The target was sulfurtransferase TusD: MRFALMVTGPAYGTQQASSALQFAQAVLAEGHELSSVFFYREGVYNANQFTSPASDEYDLVRGWQALNETQGVELHICVAAALRRGVADETEAKRLGLSGANLQHGFTLSGLGALAQAALTCDRMVQF

The starting nanobody, numbered sequentially along its chain, was: EVQLVESGGGLVQAGGSLRLSCVASGIISPFSLLAWYRQPPGNERDWVATIIGSKTKYADSVKGRFTVSRDNAKNTLYLQMNSLEPEDTATYYCWDGYRNIWGQGTLVTVSS

Backbone model:
Amino acid sequence: MRFALMVTGPAYGTQQASSALQFAQAVLAEGHELSSVFFYREGVYNANQFTSPASDEYDLVRGWQALNETQGVELHICVAAALRRGVADETEAKRLGLSGANLQHGFTLSGLGALAQAALTCDRMVQF
Amino acid sequence: EVQLVESGGGLVQAGGSLRLSCVASGIISPFSLLAWYRQPPGNERDWVATIIGSKTKYADSVKGRFTVSRDNAKNTLYLQMNSLEPEDTATYYCWDGYRNIWGQGTLVTVSS
């Protein structure tokens, strides 16, 4: 079964993102396909490389990066939601005259077209 | 809390083999994404191999030479390394992606 996820909760302060990451790992472990995760609203904070959790907390930002690196899961960050919340890649940072970029490696700024494509091609879409 | 401890590193000649073990101090979820990474001297930590469920994946540089496996009854992750090359010299780390915890590492030195 092919899954896509939508994550609207921030990396910390709720259990939405941690539940999403655990679900993603369970889907893959059960032999299903997870093609993409789309981060929207506060979910864009999952891609902020400056996130530095305490040593006894789960590092969600690097947990997501590992799924991209090792499993090929696409990690799409809504560009409008990200820029509104201060998350930018090198391209957008230069275009906007920002002092630097903070998008974690493994994530891609994307438009709503990526979400639409995932919804049209997956068997299940799960929102967190 | 779960801790990960790597062992099995050492000095080996090029062409040789080593088997690394990573033992967890507690139960690891069968859904955990488990991985081996390595950090060559003076370089960044690089991904080597991953196992999740029954699926395995490998970095191109180690495909066909390295095999990752797990023994859930022993809470142990393995890395079988064959046809070792000097470029494989690194500190090897195991990683539990479910809890995002790392072991302390085991040094592998491959001499020419």
């Amino acid at each position: 079964m092919r899954f896509a996820l939508m994550v609207t909760g921030p990396a910390y302060g709720t259990q939405q993102a941690s539940s999403a990451l655990q679900f993603a790992q369970a889907v893959l472990a059960e032999g299903h396909e997870l093609s993409s995760v789309f981060f929207y609203r506060e979910g864009v904070y999952n891609a902020n490389q400056f996130t530095s959790p305490a040593s006894d907390e789960y590092d969600l930002v690097r947990g997501w990066q590992a799924l991209n690196e090792t499993q090929g899961v696409e990690l799409h960050i809504c560009v409008a939601a990200a820029l509104r919340r201060g998350v930018a890649d090198e391209t957008e940072a230069k275009r906007l005259g920002l002092s630097g970029a903070n998008l974690q490696h493994g994530f891609t700024l994307s438009g709503l077209g990526a979400l639409a494509q995932a919804a049209l091609t997956c068997d299940r879409m799960v929102q967190f | 809390e779960v801790q990960l401890v790597e062992s099995g590193g050492g000095l080996v000649q090029a062409g040789g083999s080593l088997r690394l073990s990573c033992v967890a101090s507690g139960i690891i979820s069968p859904f955990s994404l488990l991985a081996w990474y390595r950090q060559p001297p003076g370089n960044e930590r690089d991904w080597v191999a991953t196992i999740i469920g029954s699926k395995t994946k490998y970095a191109d540089s180690v495909k066909g030479r390295f095999t990752v496996s797990r023994d859930n009854a022993k809470n142990t992750l393995y890395l079988q390394m064959n046809s070792l090359e000097p470029e494989d010299t690194a500190t090897y780390y195991c990683w539990d992606g479910y809890r995002n915890i790392w072991g302390q590492g085991t040094l592998v030195t491959v001499s020419s």

All structures and binding effects here are a prediction model's presumably reasonable guesses, not measurements.

## Round 1: P30D

The binder's P30, in CDR1, only grazed target A29. With P30D, predicted affinity fell. No reliable pose emerged, so the cause was unclear, though proline may have helped shape the loop.

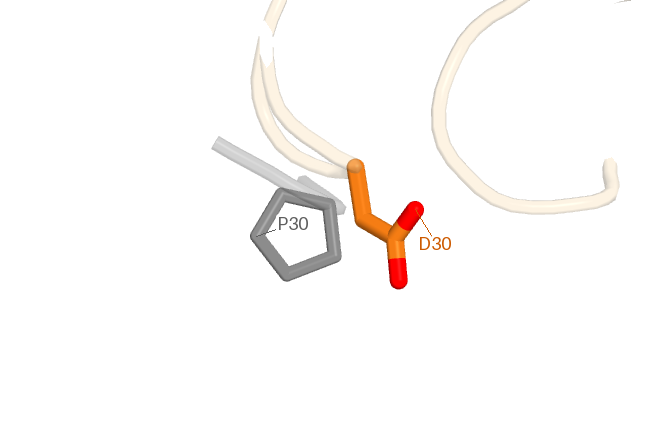
P30D, with no target residue near enough to draw; close-ups show old side chains in gray, new ones in orange and target residues in blue. Only one of the repeated predictions is pictured each time, with dashes for its possible hydrogen bonds; a bond that most other predictions lack is treated as absent in the text.

## Round 2: L33S

In CDR1, L33 rested against target Q71 and hydrogen-bonded through its backbone to target Q25. L33S shifted predicted binding unfavorably. The complex could not be modelled confidently; serine was perhaps too small and polar to replace leucine.

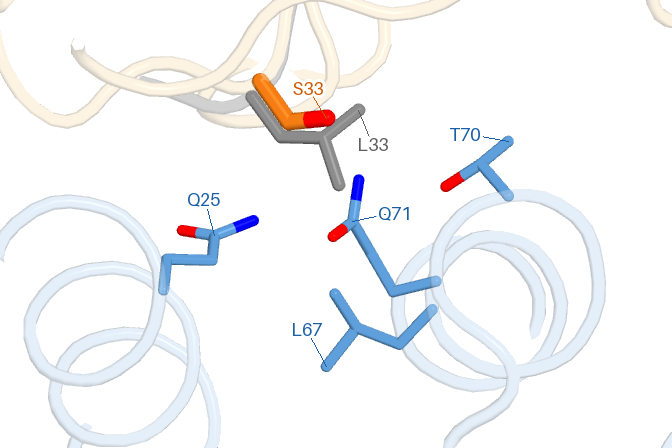
L33S beside target Q25, L67, T70 and Q71.

## Round 3: L33P

L33P altered the same leucine between target Q25 and Q71. The prediction was a loss, again without a dependable pose. Proline restricts the backbone and lacks an amide hydrogen, either of which could have mattered.

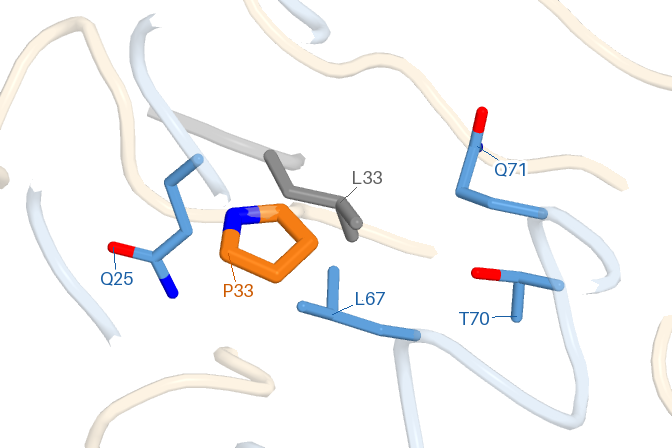
L33P beside target Q25, L67, T70 and Q71.

## Round 4: K55R/Y98Q

K55, in CDR2, brushed target H32, while Y98, in CDR3, packed against target Q22 and hydrogen-bonded to it and to Y58. The model suggested that K55R/Y98Q enhanced recognition, and both mutations were kept.

R55 lay against target L28 and hydrogen-bonded to Q71 and the H32 backbone. Q98 bonded to target Q25, packed against Y58 and paired backbones with D59, while the binder's L33 and G97 lost their bonds to Q25. The new polar links may have outweighed those losses, but neither mutation could be credited alone.

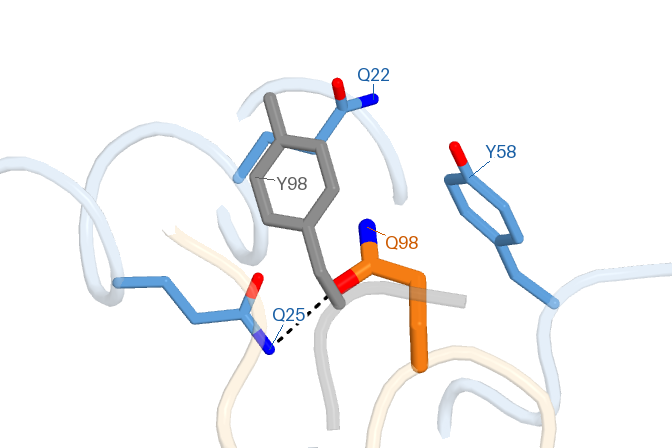
Y98Q beside target Q22, Q25 and Y58.

## Round 5: I52L

I52, in CDR2, sat against target L28, A29 and Q71. With I52L, the binder was expected to bind about as tightly, so isoleucine stayed. Leucine traded Q71 for Q25 but still covered L28 and A29, a nonpolar patch that apparently accepted either isomer.

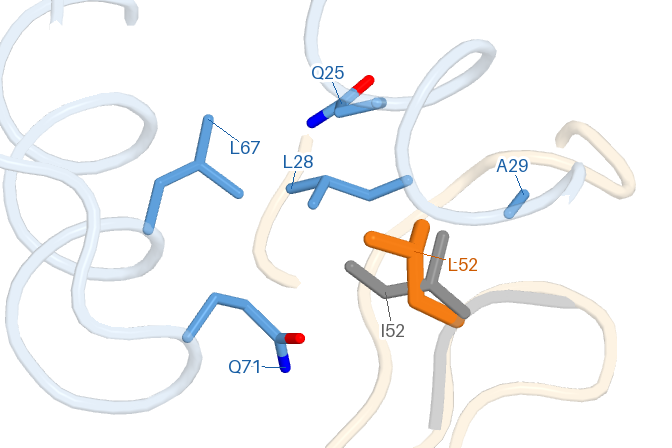
I52L beside target Q25, L28, A29, L67 and Q71.

## Round 6: F31Y

F31Y added a hydroxyl to a CDR1 ring lying on target A26 and A29. Relative to the best design so far, predicted affinity was raised, and the mutation was retained. Tyrosine preserved the packing on these small helical residues and added a hydrogen bond to target E30, a plausible contributor to the gain.

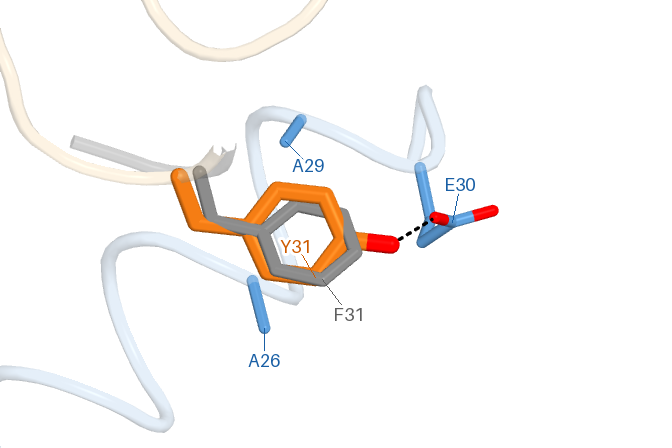
F31Y beside target A26, A29 and E30.

## Round 7: Y31E

Y31E replaced that tyrosine, which covered target A26 and A29 and bonded to E30. Predicted affinity held steady, and tyrosine remained. Glutamate still packed on both alanines but brought a like charge near E30. A new hydrogen bond from binder Y37 to target E69 may have compensated; the bond to E30 seemed dispensable.

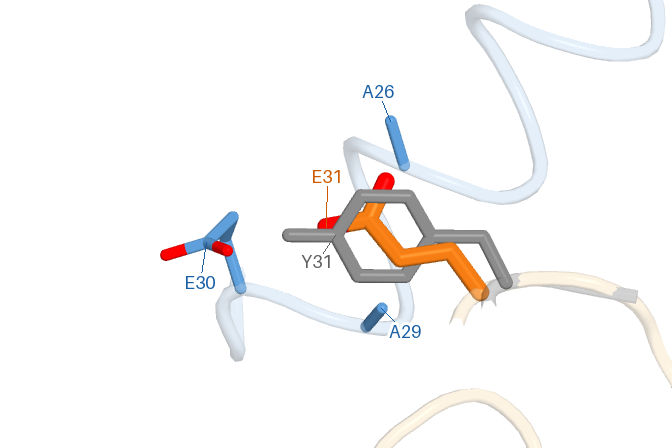
Y31E beside target A26, A29 and E30.

## Round 8: R99T

R99, in CDR3, leaned on target Y58. Placed in the best design so far, R99T shifted computed binding unfavorably. Threonine scarcely reached Y58 or D59, and binder Q98 lost its bond to target Q25. A longer side chain probably supported this loop better.

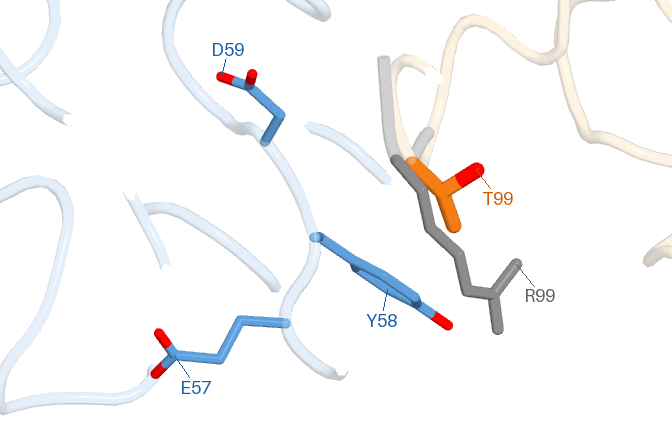
R99T beside target E57, Y58 and D59.

## Round 9: S32R

S32, in CDR1, made only glancing contact with target Q25. The prediction for S32R was essentially no change, and it was not adopted. Although binder Y37 gained a bond to target E69, arginine itself engaged Q25 no more than serine had, suggesting a peripheral position.

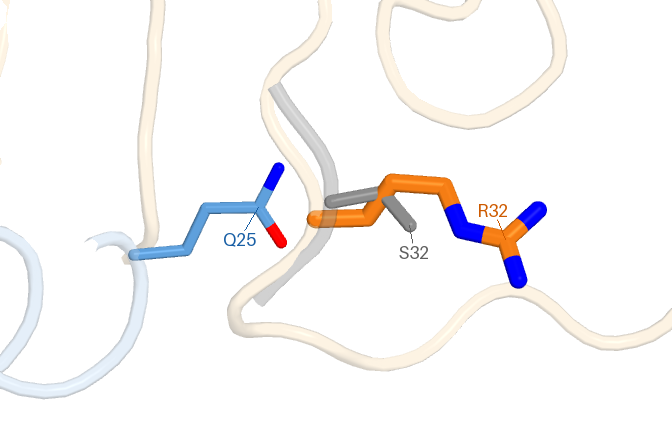
S32R beside target Q25.

## Round 10: Y31S/Q98I

Y31 covered target A26 and A29 and bonded to E30, while Q98 linked to target Q25, Y58 and D59. The model suggested that Y31S/Q98I hindered recognition. S31 packed only on Q25, and I98 settled against L21, Q25 and G63 without hydrogen bonds. Either the uncovered alanines or the missing polar links could have been responsible.

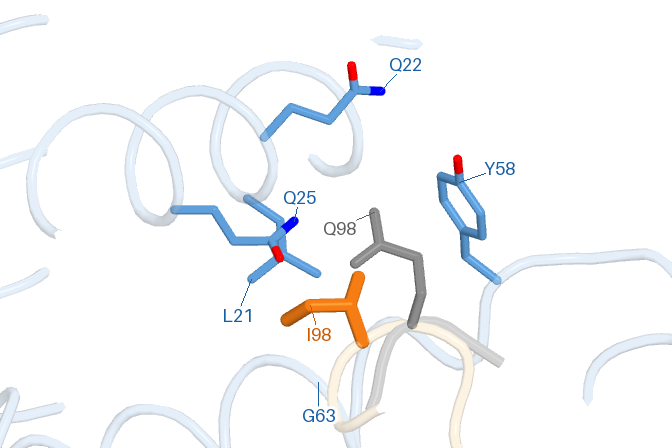
Q98I beside target L21, Q22, Q25, Y58 and G63.

## Round 11: Q98L/R99P

Q98 hydrogen-bonded to target Q25 and D59, and both it and R99 rested on Y58. With Q98L/R99P, the binder was expected to bind less tightly. L98 packed only on target Q22, P99 hardly met Y58, and binder L33, I52 and R55 each lost some packing. Lost hydrogen bonds or a proline-distorted loop might explain the decline.

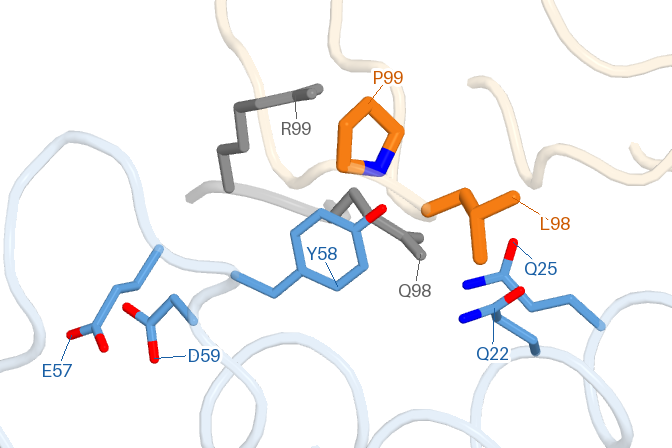
Q98L/R99P beside target Q22, Q25, E57, Y58 and D59.

## Round 12: G53L/R99Y

G53, in CDR2, skimmed target A29, and R99 lay on target Y58. Predicted affinity with G53L/R99Y was neither raised nor lowered, so neither mutation was kept. L53 packed on A29, Y99 spread over target D56, E57 and Y58, and binder Y37 engaged target E69. Tyrosine may have matched arginine's reach, but the extra contacts brought no evident benefit.

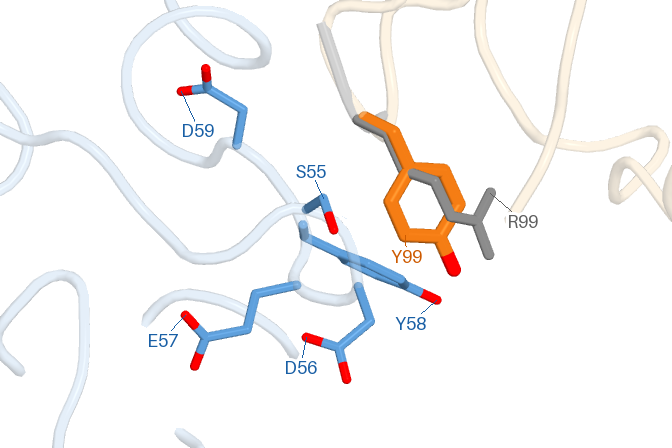
R99Y beside target S55, D56, E57, Y58 and D59.

## Round 13: N100T

N100, in CDR3, hydrogen-bonded to target D59 and packed against it and R62. With N100T, predicted affinity rose sharply, and this became the best design so far.

Threonine still packed on D59 but bonded to its backbone. Binder L33 regained its backbone bond to target Q25 and packed on Q25 and Q71, leaving A66, while I52 and R55 gave up some packing. The compact, branched threonine may have let the whole interface seat better.

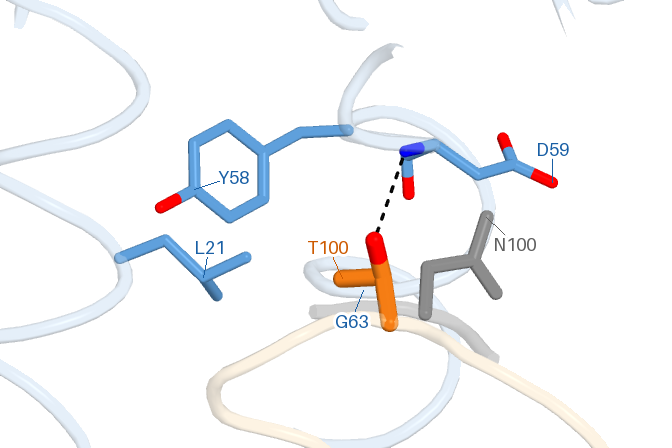
N100T beside target L21, Y58, D59 and G63, with the old binder laid onto the new pose.

## Round 14: W95M

W95, in CDR3, lay over target G63 and A66. W95M shifted predicted binding unfavorably. Methionine only just reached A66, while binder L33 lost target Q71 and binder Q98 lost target Q22. Glycine and alanine leave a shallow surface on a helix, which a broad ring probably covered better than a flexible chain.

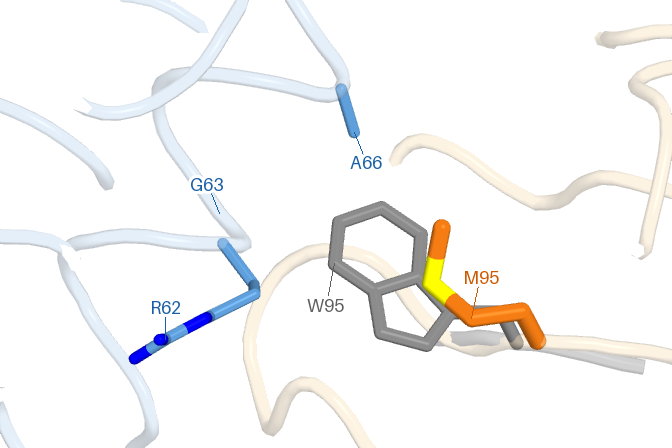
W95M beside target R62, G63 and A66.

## Round 15: G53Q

G53Q added a side chain where glycine lightly touched target A29. The prediction was a loss. Glutamine packed on A29, binder R55 switched its bonding from the target's H32 backbone to those of L28 and A29, and binder I52 left target Q25. Since leucine had been tolerated alongside R99Y, this rearrangement seemed a likelier cause than bulk alone.

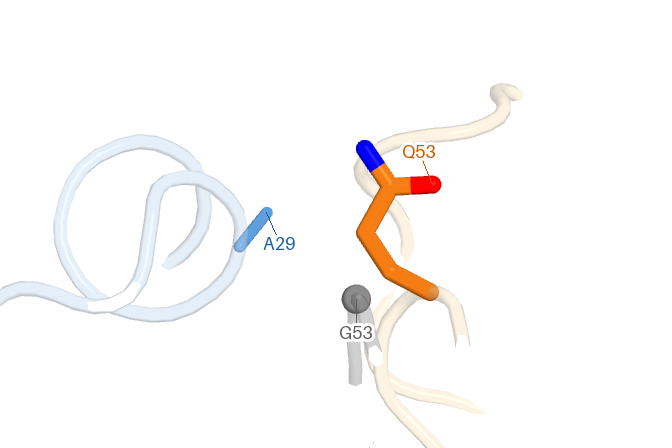
G53Q beside target A29.

## Round 16: Y31L/G97A

Y31 contacted target A26, A29 and E30, and G97, in CDR3, hydrogen-bonded through its backbone to target Q25. The model suggested that Y31L/G97A severely hindered recognition. L31 retained only A29, A97 lost the backbone bond, and binder L33 parted from Q25 and Q71. The added methyl may have crowded Q25, though the mutations' effects could not be separated.

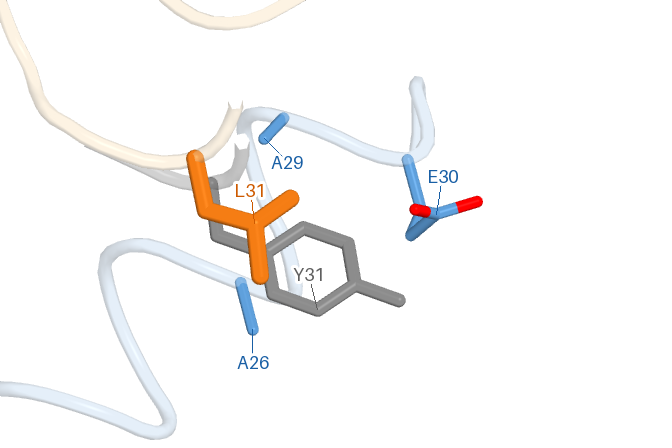
Y31L beside target A26, A29 and E30.

## Round 17: L33Y

L33 packed on target Q25 and Q71, with its backbone bonded to Q25. With L33Y, the binder was expected to bind far less tightly. Tyrosine touched target Q25 and L67 and bonded to T70 and the A66 backbone, but the Q25 bond vanished, and binder Y31, I52 and W95 each lost packing. The ring probably displaced its neighbors.

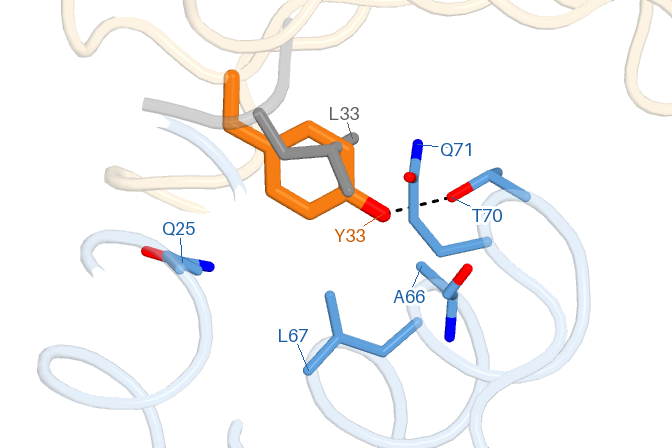
L33Y beside target Q25, A66, L67, T70 and Q71.

## Round 18: L33F

L33F put a ring without a hydroxyl in place of the leucine contacting target Q25 and Q71. Predicted affinity was greatly lowered. Phenylalanine packed on target Q25, A66 and L67, but the backbone bond was again absent, and binder Q98 lost its bonds to target Q22 and Q25. Aromatic bulk itself thus appeared unsuitable here.

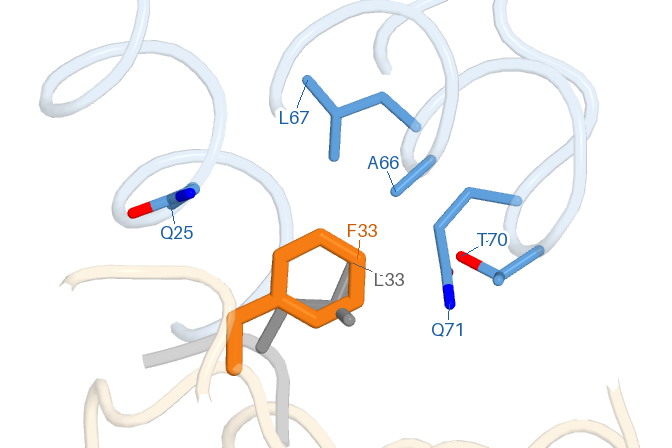
L33F beside target Q25, A66, L67, T70 and Q71.

## Round 19: G97E

G97E changed the glycine whose backbone bonded to target Q25. Predicted affinity fell steeply. Glutamate pressed against target Q25 and G63 without that bond, while binder L33 lost packing on Q25 and binder Q98 lost target Q22. As the alanine variant had hinted, there seemed to be little room for a side chain.

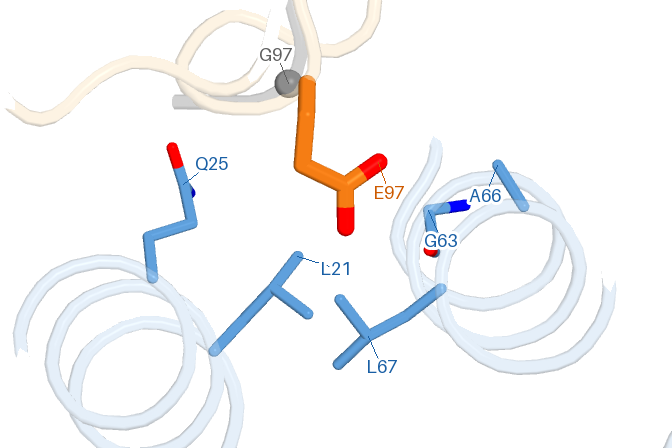
G97E beside target L21, Q25, G63, A66 and L67.

## What the predictions favor

The best design overall, from round 13, carried F31Y/K55R/Y98Q/N100T and was predicted to bind far better than the starting nanobody: EVQLVESGGGLVQAGGSLRLSCVASGIISPYSLLAWYRQPPGNERDWVATIIGSRTKYADSVKGRFTVSRDNAKNTLYLQMNSLEPEDTATYYCWDGQRTIWGQGTLVTVSS

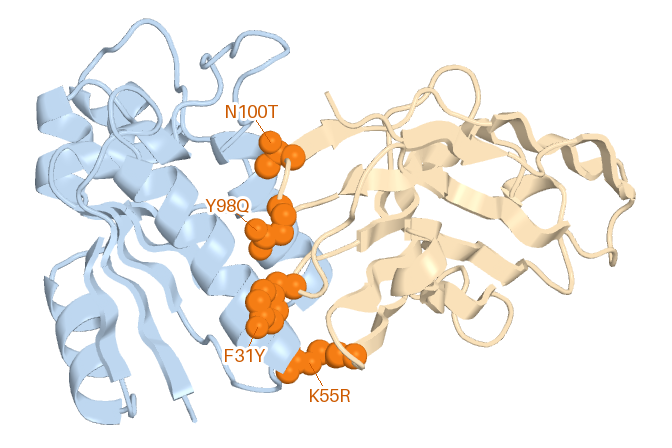
The final complex, with the target pale blue, the binder pale orange and side chains differing from the start as orange spheres.

The predictions favored a close fit around target Q25, with leucine at binder position 33 and glycine at 97, both bonding through their backbones, and glutamine at 98 engaging target Q22 and Q25. Beside target D59, they strongly preferred threonine to asparagine at 100.

The target's small helical residues suited broad or nonpolar partners: tryptophan at 95 over G63 and A66, isoleucine or leucine at 52 over L28 and A29, and tyrosine at 31 over A26 and A29, although glutamate did about as well there. Binder R55 reached the target's H32 backbone, while binder W47, T50, K57 and W102, never varied, rested against target E69, T70, Q71 and R62.

The predictions argued most strongly against aromatic rings at 33 and glutamate, perhaps any side chain, at 97. They also disfavored serine or proline at 33, aspartate at 30, glutamine at 53, methionine at 95 and threonine at 99. Aliphatic residues at 98 fared worse too, though only tested in pairs of mutations. Added contacts tended not to help when they disturbed the arrangement around target Q25.